# An antibody Fv against a Magnetospirillum STAS domain protein

The target is a STAS domain-containing protein from Magnetospirillum, and the sequence used may represent one domain of it. The site comprised its N-terminal tail, the strand that follows, a neighbouring helix and parts of nearby strands and loops.

Target sequence: MDGGIVICLTGRVDYAAVGSFTSIIETAQELSPKRLLVDMTQVSGIDSVGFGLMIMLREALPTAQIVLSGAEGVAKRLLGLFDASSLFEIRE

Starting Fv: VH: EVQLLESGGRLVQPGGSLTLSCAASGFDFFVFEMSWLRQAPGKGLEWVSGISAGGGDTYYAASVKGRFTISRDNSKNTLYLQMNSLTADDTAVYYCAKAIAIEIGGYILYYWGQGTLVTVSS VL: DIQMTQSPSTLSASVGDRVNITCRASQSISNNLAWYQQKPGKAPKFLMYKASNLATGVPSRFSGSGSGTEFTLTISSLQPDDFATYYCQHYNSSPTTFGQGTKVEIK

Folding the sequences together gives this model.
């Protein structure tokens, strides 16, 4: 496994996370990683707007492997509901 | 535009204490881990301390552990370094840096501030 | 702790020269190595990681190679903006450490 860069999300992934996703996208585009690990262990919830931001990240890095790691509870269930595995690699 | 601005460096006597600040702008501060590094005059770079994005995990070089405390206030976009029991060996320019974690547990220092000079001298 | 040793300590070169800077680790660090550039009075600037992965905006004349214990930073055709001190950094284990630096000076 090639070591990738790690970005952490904290709190709710909803409309308020626009700044976070903008910062993640800018950083990832500057570093040009083959792999981006998004650490979701501190994520408390996701809504449909928040998942839209995750799609924006997917689209901004079309050649990178994007791994969603460590989502628990409600966040994990919502990733399932949104069919996140169709766009991302999901890791416990 | 990413900016990191350190402040608080000054002349301090041995045994003294000092708090450094680093003001961050141009990015979402709480998403990223942060580090302090230092460079003694005419010498190379040394990693000093690191802190997780949420502030819950802190790490220290052996040379400063027990004497220095890293902290962050994500509501103010500010990183801090409290330095106690200072010695001449702590004389350096101190940099804050936006750190990017690598899956194997290491860090790269992607963006650096301008630095602030701490001088510990009798 | 892993020690990082750079050579040479100082290198004199002219614009247009090919420059090689070597970094050696005291034990294997795989490809977990980054390079930084620092000009006098300025903070270090990140150049690349994973030994050879250039950051966006770093000129293509910079390249990196190596794995294990020996690594090289190459500037294929030195430009006036490239006169600086270069540092390698390992991030293979805690604590991260830097080489002592290589100063590239105008000849």
């Amino acid at each position: 496994m090639d070591g990738g860069i790690v970005i952490c999300l904290t709190g709710r992934v909803d409309y308020a996370a626009v700044g976070s996703f903008t910062s993640i996208i800018e950083t990832a585009q500057e570093l040009s990683p083959k792999r981006l690990l998004v650490d979701m262990t501190q994520v408390s919830g996701i809504d449909s707007v928040g998942f839209g931001l995750m799609i924006m990240l997917r689209e901004a890095l079309p050649t990178a492997q994007i791994v969603l790691s460590g989502a628990e509870g409600v966040a994990k269930r919502l990733l399932g509901l949104f069919d996140a595995s169709s766009l991302f690699e999901i890791r416990e | 535009e990413v900016q990191l601005l350190e402040s608080g460096g000054r002349l301090v006597q041995p045994g003294g204490s000092l708090t450094l600040s680093c003001a961050a702008s141009g990015f979402d501060f709480f998403v990223f881990e942060m580090s302090w590094l230092r460079q003694a005059p005419g010498k190379g770079l040394e990693w000093v301390s690191g802190i997780s994005a949420g502030g819950g995990d802190t790490y220290y070089a052996a040379s400063v552990k027990g004497r220095f405390t890293i902290s962050r206030d994500n509501s103010k976009n500010t990183l801090y370094l409290q330095m106690n029991s200072l010695t001449a060996d702590d004389t350096a320019v101190y940099y804050c840096a936006k750190a990017i974690a690598i899956e194997i547990g290491g860090y790269i220092l992607y963006y650096w501030g301008q630095g602030t000079l701490v001088t510990v001298s009798s | 702790d892993i020690q990082m040793t750079q050579s040479p300590s100082t290198l004199s070169a002219s614009v247009g020269d090919r420059v090689n800077i070597t970094c050696r680790a005291s034990q294997s660090i795989s490809n977990n190595l980054a390079w930084y550039q620092q000009k006098p009075g300025k903070a270090p600037k990140f150049l690349m990681y994973k030994a050879s992965n250039l950051a966006t905006g770093v000129p293509s004349r910079f390249s990196g190679s190596g794995s294990g214990t020996e690594f090289t930073l190459t500037i294929s055709s030195l430009q006036p903006d490239d006169f600086a001190t270069y540092y390698c950094q390992h991030y293979n284990s805690s604590p991260t450490t830097f080489g002592q630096g290589t100063k590239v000076e105008i000849k």

Every structure here was predicted, and each reported effect rests on a model's assessment of the interface, with nothing measured. Binder residues carry H: (heavy chain) or L: (light chain), and target residues have no prefix. Numbering is sequential along each chain. Each candidate was built from, and compared with, the best design so far, called the reference.

In the starting model, CDR-H1 lay along the target helix at Gly19 to Thr27, CDR-H3 paired with the backbone of Gly4 and Val6, and both chains surrounded Leu31.

## The N-terminal tail and strand

L:Lys50 to Tyr, in CDR-L2, ranked better and became the reference. The lysine had only grazed Asp2 and Gly3, whereas tyrosine packed on Gly3 and hydrogen-bonded to the Gly4 backbone. Glycines leave the main chain exposed, which probably suited a flat ring with a polar tip.

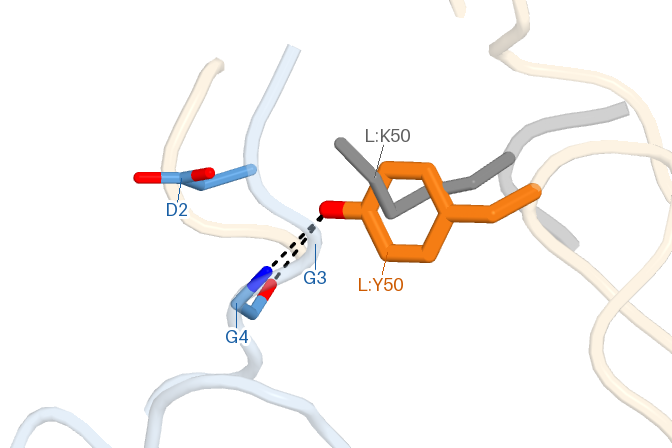
L:Lys50 to Tyr beside Asp2, Gly3 and Gly4, with the old side chain gray, the new one orange and target residues blue. Here and below, any dashes link polar atoms that lie close in one sampled model; the text goes by what most predictions agree on, which may be fewer bonds.

With H:Ala101 to Lys in CDR-H3, computed binding went up, and the edit was carried forward. The backbone hydrogen bond to Val6 persisted, and the longer side chain now also packed on that valine. No salt bridge appeared, so lysine's hydrocarbon stem seems a likelier cause than its charge.

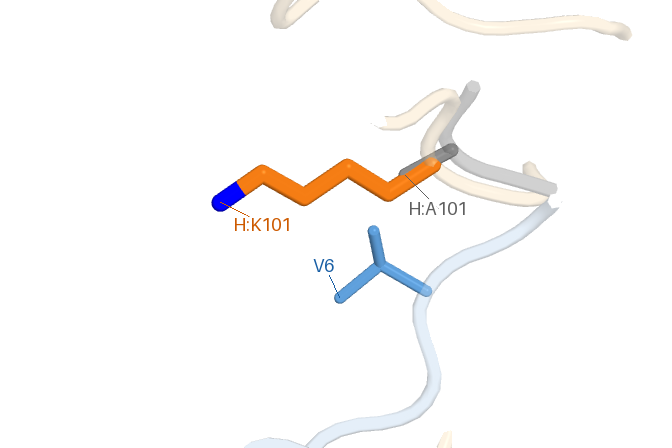
H:Ala101 to Lys next to Val6.

## Around Leu31

A candidate combining H:Ile100 to Leu, H:Ile108 to Pro and H:Tyr110 to Gly, all in CDR-H3, scored far below the reference. All three original residues had packed on Leu31, with H:Ile100 also touching Ile5 and Thr27, and H:Tyr110 hydrogen-bonding to Glu30. The model could not place this variant reliably, so its contacts are unknown. Lost hydrophobic cover or a distorted loop could be responsible, but no edit was isolated.

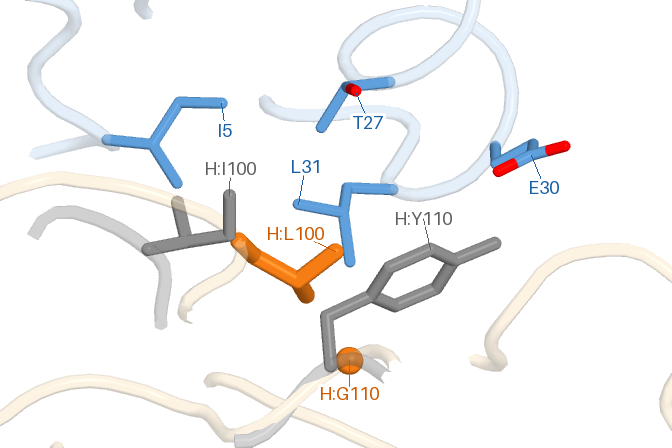
H:Ile100 to Leu and H:Tyr110 to Gly, overlaid on the earlier design's pose near Ile5, Thr27, Glu30 and Leu31.

H:Phe27 to Met in CDR-H1, L:Tyr49 to Gln in the framework and L:Tyr50 to His together gave a poorer predicted binder. H:Met27, like the phenylalanine, hardly reached Ser23. L:Gln49 kept the hydrogen bond to the Leu31 backbone but lost the packing on Ile5 and Leu31. L:His50 contacted only Gly3, where tyrosine in this reference had spanned Asp2 to Gly4. Reduced light-chain packing was a plausible cause.

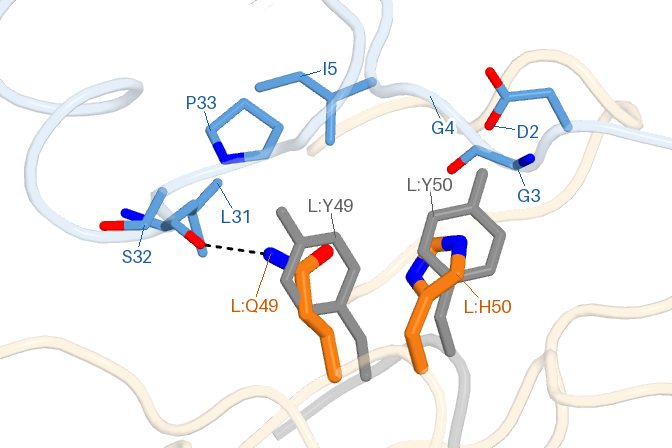
L:Tyr49 to Gln and L:Tyr50 to His, with Asp2 to Ile5 and Leu31 to Pro33.

## CDR-H1 and the helix

H:Phe30 to Pro left the ranking about where it was, and was not kept. The phenylalanine had merely brushed Thr10 and Ser20, and proline made no lasting contact, so there was apparently little to lose.

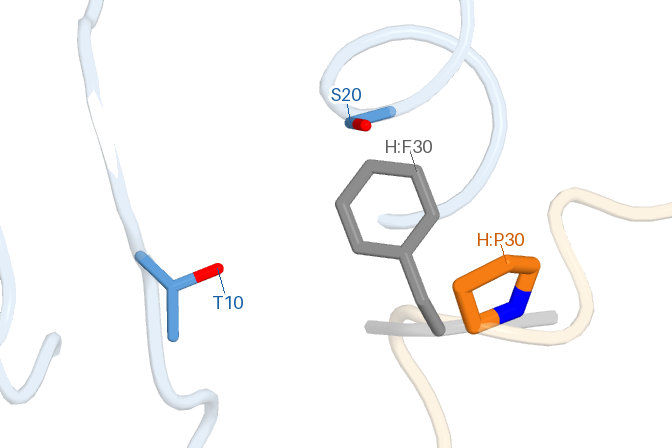
H:Phe30 to Pro near Thr10 and Ser20.

Computed binding went down sharply with H:Val31 to Lys. Valine had packed on Ser20 and Ile24, while lysine kept only Ser20. Nearby, H:Asp28 lost its packing on Gly19 and Ser20 and its backbone hydrogen bond to Ser23. A long, charged side chain may have fitted badly here and unseated the loop.

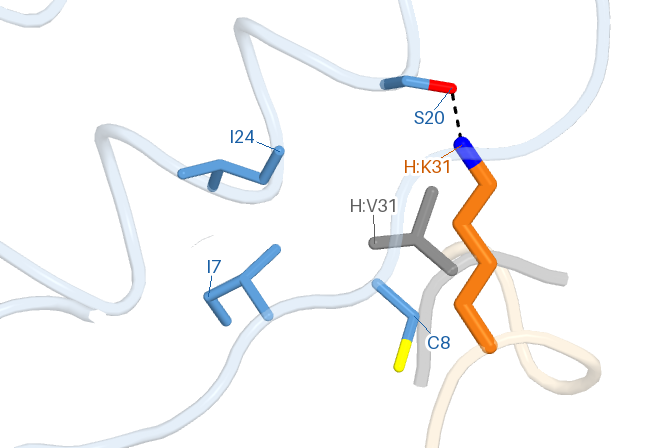
H:Val31 to Lys among Ile7, Cys8, Ser20 and Ile24.

## The tail and the helix

The reversion L:Tyr50 to Lys ranked worse. Lysine packed on Asp2 and Gly3, and H:Ile102 gained packing on Gly3 and Ile5, but the packing and hydrogen bond at Gly4 disappeared. The ring's fit against the backbone seemed to be worth more than a positive charge near Asp2.

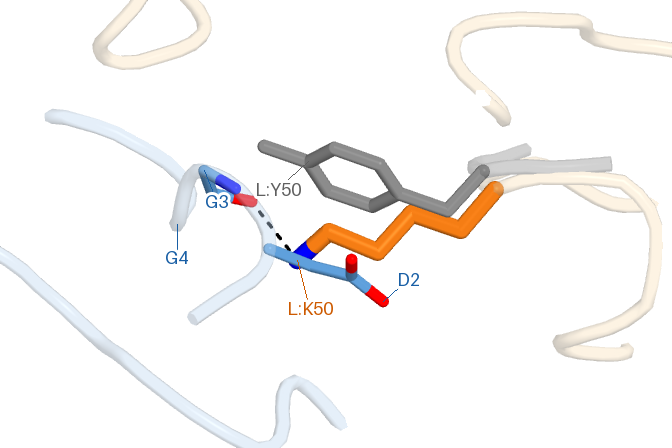
L:Tyr50 to Lys beside Asp2, Gly3 and Gly4.

H:Asp28 to His in CDR-H1, with H:Lys98 to Gln and H:Ile102 to Thr in CDR-H3, scored above the reference and replaced it. Histidine kept the packing on Gly19 and Ser20 and the backbone bond to Ser23, but lacked aspartate's hydrogen bonds to Ser20. Glutamine gave up a hydrogen bond to Thr27. Threonine only skimmed Gly4 to Val6, as isoleucine had in that reference. Elsewhere, H:Tyr111 gained a hydrogen bond to Glu30 and H:Glu103 lost its salt bridge to Arg91. These contacts did not readily explain the gain, and no single edit could be credited.

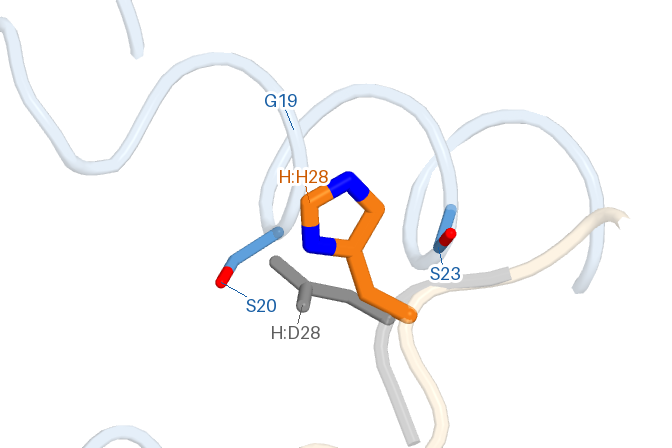
H:Asp28 to His against Gly19, Ser20 and Ser23.

H:His28 to Asn, H:Thr102 to Ile and L:Tyr50 to Lys made a much poorer predicted binder. Asparagine kept Gly19 and the Ser23 bond but no longer packed on Ser20. Isoleucine packed on Gly3 and Ile5, while lysine lost tyrosine's hold on the tail. H:Ile100 also stopped packing on Thr27, and H:Glu103 on Gly4. The lysine had been unfavourable alone and probably accounted for part of the drop.

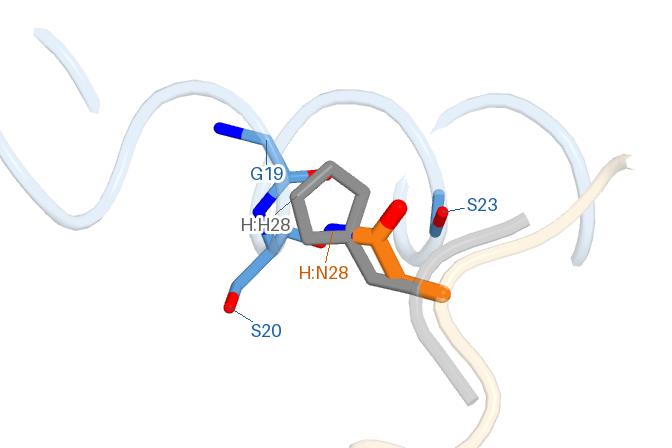
H:His28 to Asn against Gly19, Ser20 and Ser23.

## Heavy and light chains along the strand

The candidate with H:Val31 to Ser, L:Tyr49 to Phe and, in CDR-L3, L:Ser94 to Thr scored level with the reference, which stayed in place. H:Ser31 gave up valine's packing, although H:Phe32 picked up Ile24. L:Phe49 lost the contacts with Leu31 but packed on Ile5 and Pro33, suggesting that a ring could serve without the hydroxyl. Neither residue at L:94 held a target contact.

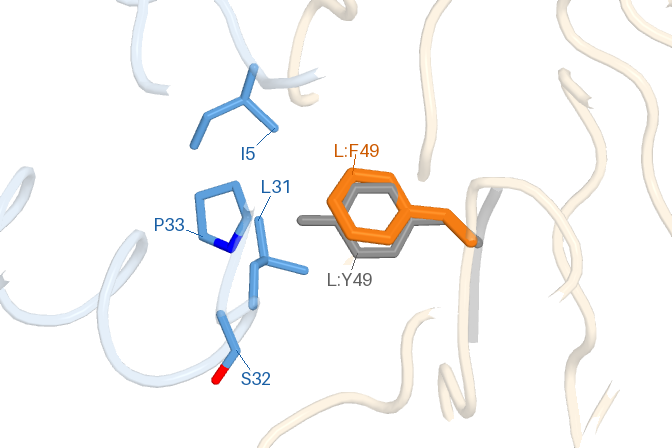
L:Tyr49 to Phe among Ile5, Leu31, Ser32 and Pro33.

Together, H:Lys101 to Ser, H:Thr102 to Ile and L:Tyr50 to Lys ranked far worse. Serine retained the backbone bond to Val6 without packing on it. Isoleucine again lay on Gly3 and Ile5, lysine hardly touched the tail, and H:Glu103 shifted its packing from Gly4 to Gly3. Two features linked to earlier gains vanished at once, which probably contributed, though their shares could not be separated.

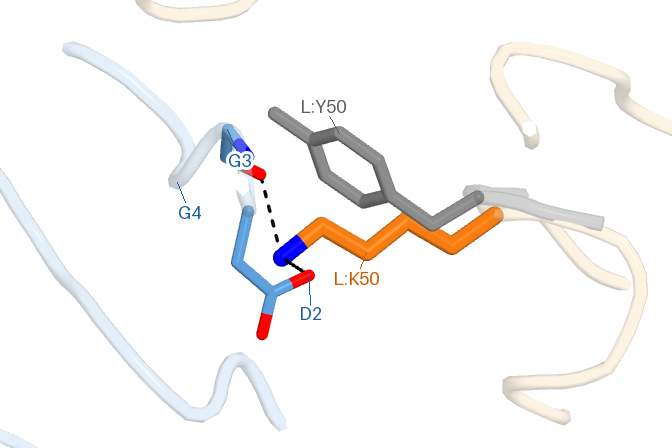
L:Tyr50 to Lys by Asp2, Gly3 and Gly4.

## CDR-L3 and the light-chain framework

L:Asn92 to Tyr made no appreciable difference to computed binding and was left out. Neither side chain was in steady contact with the target, so the added ring apparently had nothing to pack against.

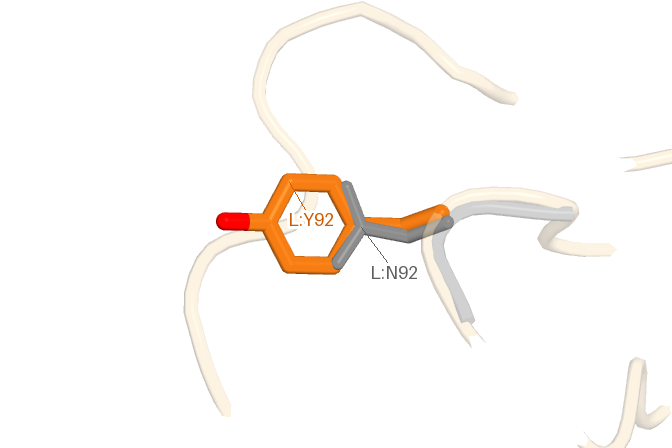
L:Asn92 to Tyr, with no target residue close enough to draw.

L:Tyr49 to Ala scored below the reference. Tyrosine had packed on Ile5 and Leu31 and bonded to the Leu31 backbone, whereas alanine held no contact, and neighbouring L:Tyr50 lost its packing on Asp2. Alongside the glutamine and phenylalanine variants, this suggested that the hydrophobic patch needed a large ring over it.

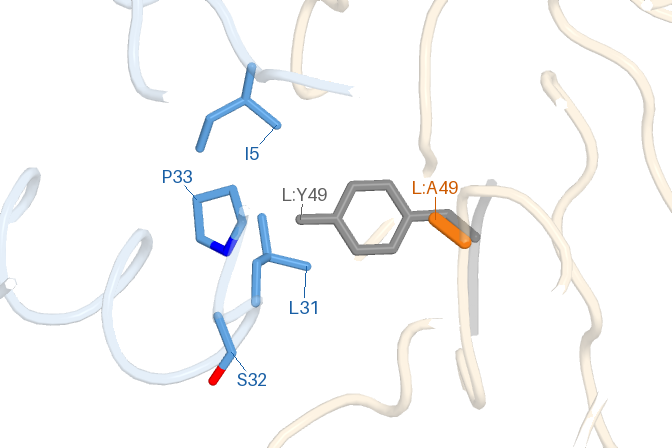
L:Tyr49 to Ala among Ile5, Leu31, Ser32 and Pro33.

## The heavy-chain loops

On its own, H:Val31 to Ser ranked about the same, and valine was retained. Serine traded packing on Ser20 and Ile24 for a hydrogen bond to Ser20. Since Ile24 could be given up here, lysine's earlier penalty more likely came from its length or charge.

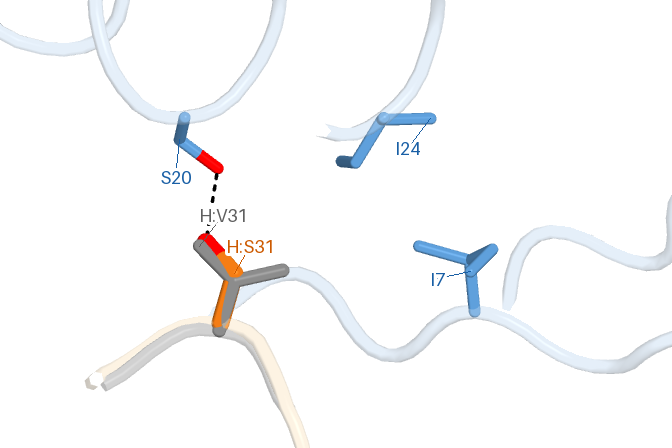
H:Val31 to Ser near Ile7, Ser20 and Ile24.

H:Thr102 to Tyr sent computed binding far down. The ring packed on Gly3 and Ile5, which threonine had not done, but H:Glu103 lost a hydrogen bond to the Gly4 backbone. More distantly, H:His28 lost its bond to Ser23 and H:Val31 its packing on Ile24. Bulk at this spot may have pushed the whole interface out of alignment.

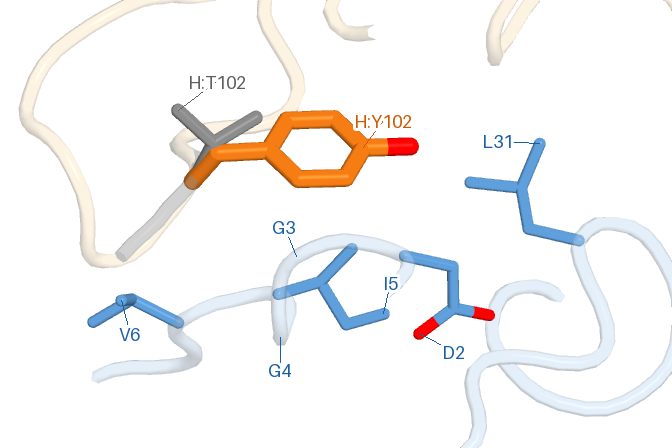
H:Thr102 to Tyr beside Asp2 to Val6 and Leu31.

A poorer predicted binder resulted from H:Phe32 to Tyr in CDR-H1 with L:Tyr50 to Asp and L:Ser52 to Gly in CDR-L2. H:Tyr32 still packed on Thr27 and added hydrogen bonds to Ser23 and Thr27, but H:His28 lost its own bond to Ser23. L:Asp50 scarcely reached Gly3 and Gly4, and L:Gly52 gave up a faint contact with Asp2. Losing the L:50 ring was a likely contributor, leaving the value of H:Tyr32 unresolved.

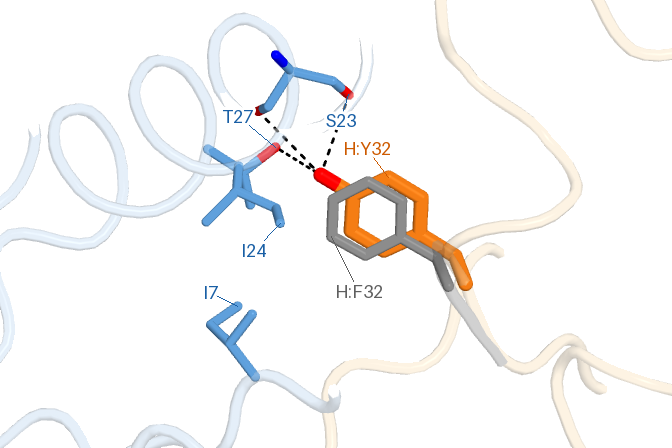
H:Phe32 to Tyr among Ile7, Ser23, Ile24 and Thr27.

The charge reversal H:Glu103 to Lys, in CDR-H3, ranked worse. Glutamate had hydrogen-bonded to the Gly4 backbone, packed on Gly4, Arg35 and Leu37, and formed a salt bridge with Arg35. Lysine lost all of this and only brushed Val6, plausibly repelled by Arg35 and Arg91.

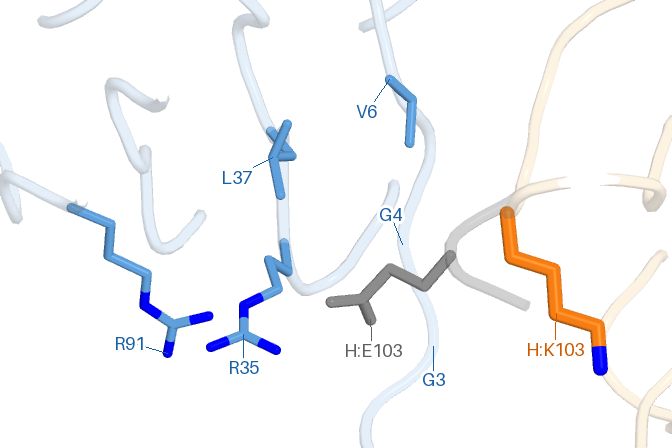
H:Glu103 to Lys near Gly4, Val6, Arg35, Leu37 and Arg91.

## CDR-L3

L:Ser94 to Thr alone scored on a par with the reference and was not adopted. Neither residue made a persistent contact, consistent with this loop lying outside the site. L:Tyr50 stopped packing on Asp2, with no evident cost.

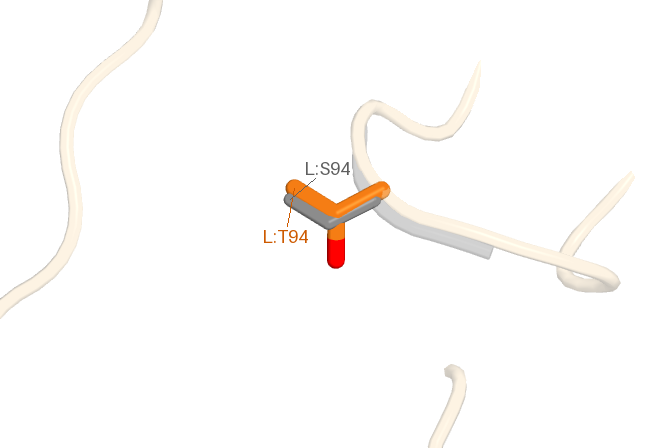
L:Ser94 to Thr, with no target residue near enough to show.

## The complete interface

The best design overall carried L:Lys50 to Tyr, H:Ala101 to Lys, H:Asp28 to His, H:Lys98 to Gln and H:Ile102 to Thr. It ranked far better than the start, and its interface was predicted with confidence.

Final Fv: VH: EVQLLESGGRLVQPGGSLTLSCAASGFHFFVFEMSWLRQAPGKGLEWVSGISAGGGDTYYAASVKGRFTISRDNSKNTLYLQMNSLTADDTAVYYCAQAIKTEIGGYILYYWGQGTLVTVSS VL: DIQMTQSPSTLSASVGDRVNITCRASQSISNNLAWYQQKPGKAPKFLMYYASNLATGVPSRFSGSGSGTEFTLTISSLQPDDFATYYCQHYNSSPTTFGQGTKVEIK

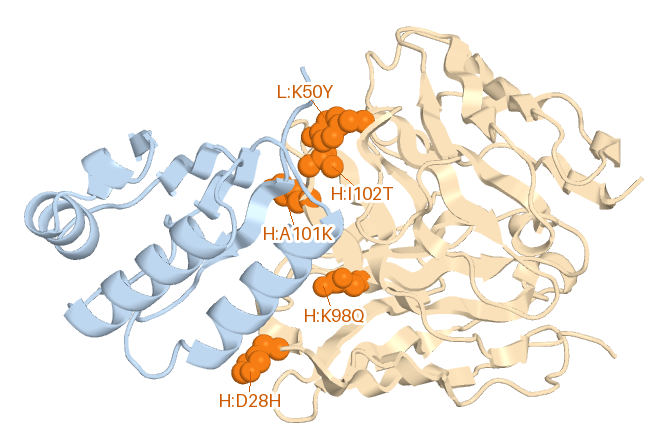
The final complex, with the target pale blue, the binder pale orange and side chains that differ from the start as orange spheres.

Along the target's tail and strand, the predictions favoured tyrosine at L:50 to lie on the glycines, a side chain at H:101 long enough to cover Val6, and glutamate at H:103 facing Arg35. Small threonine suited H:102, although it was never introduced alone.

Around Ile5, Glu30 and Leu31, they favoured an aromatic ring at L:49 and keeping H:Ile100, H:Ile108 and H:Tyr110, which were tested only as a group. L:Phe46 and L:Thr56 also contacted this patch but were never varied. Along the helix, the preferred design used H:His28 and H:Phe32, with a compact valine or serine about equally acceptable at H:31.

The predictions disfavoured lysine at H:31, H:103 or L:50, a bulky ring at H:102, and stripping the side chains that covered Leu31. Edits at H:30 and in CDR-L3, which made little or no contact, offered no computed benefit.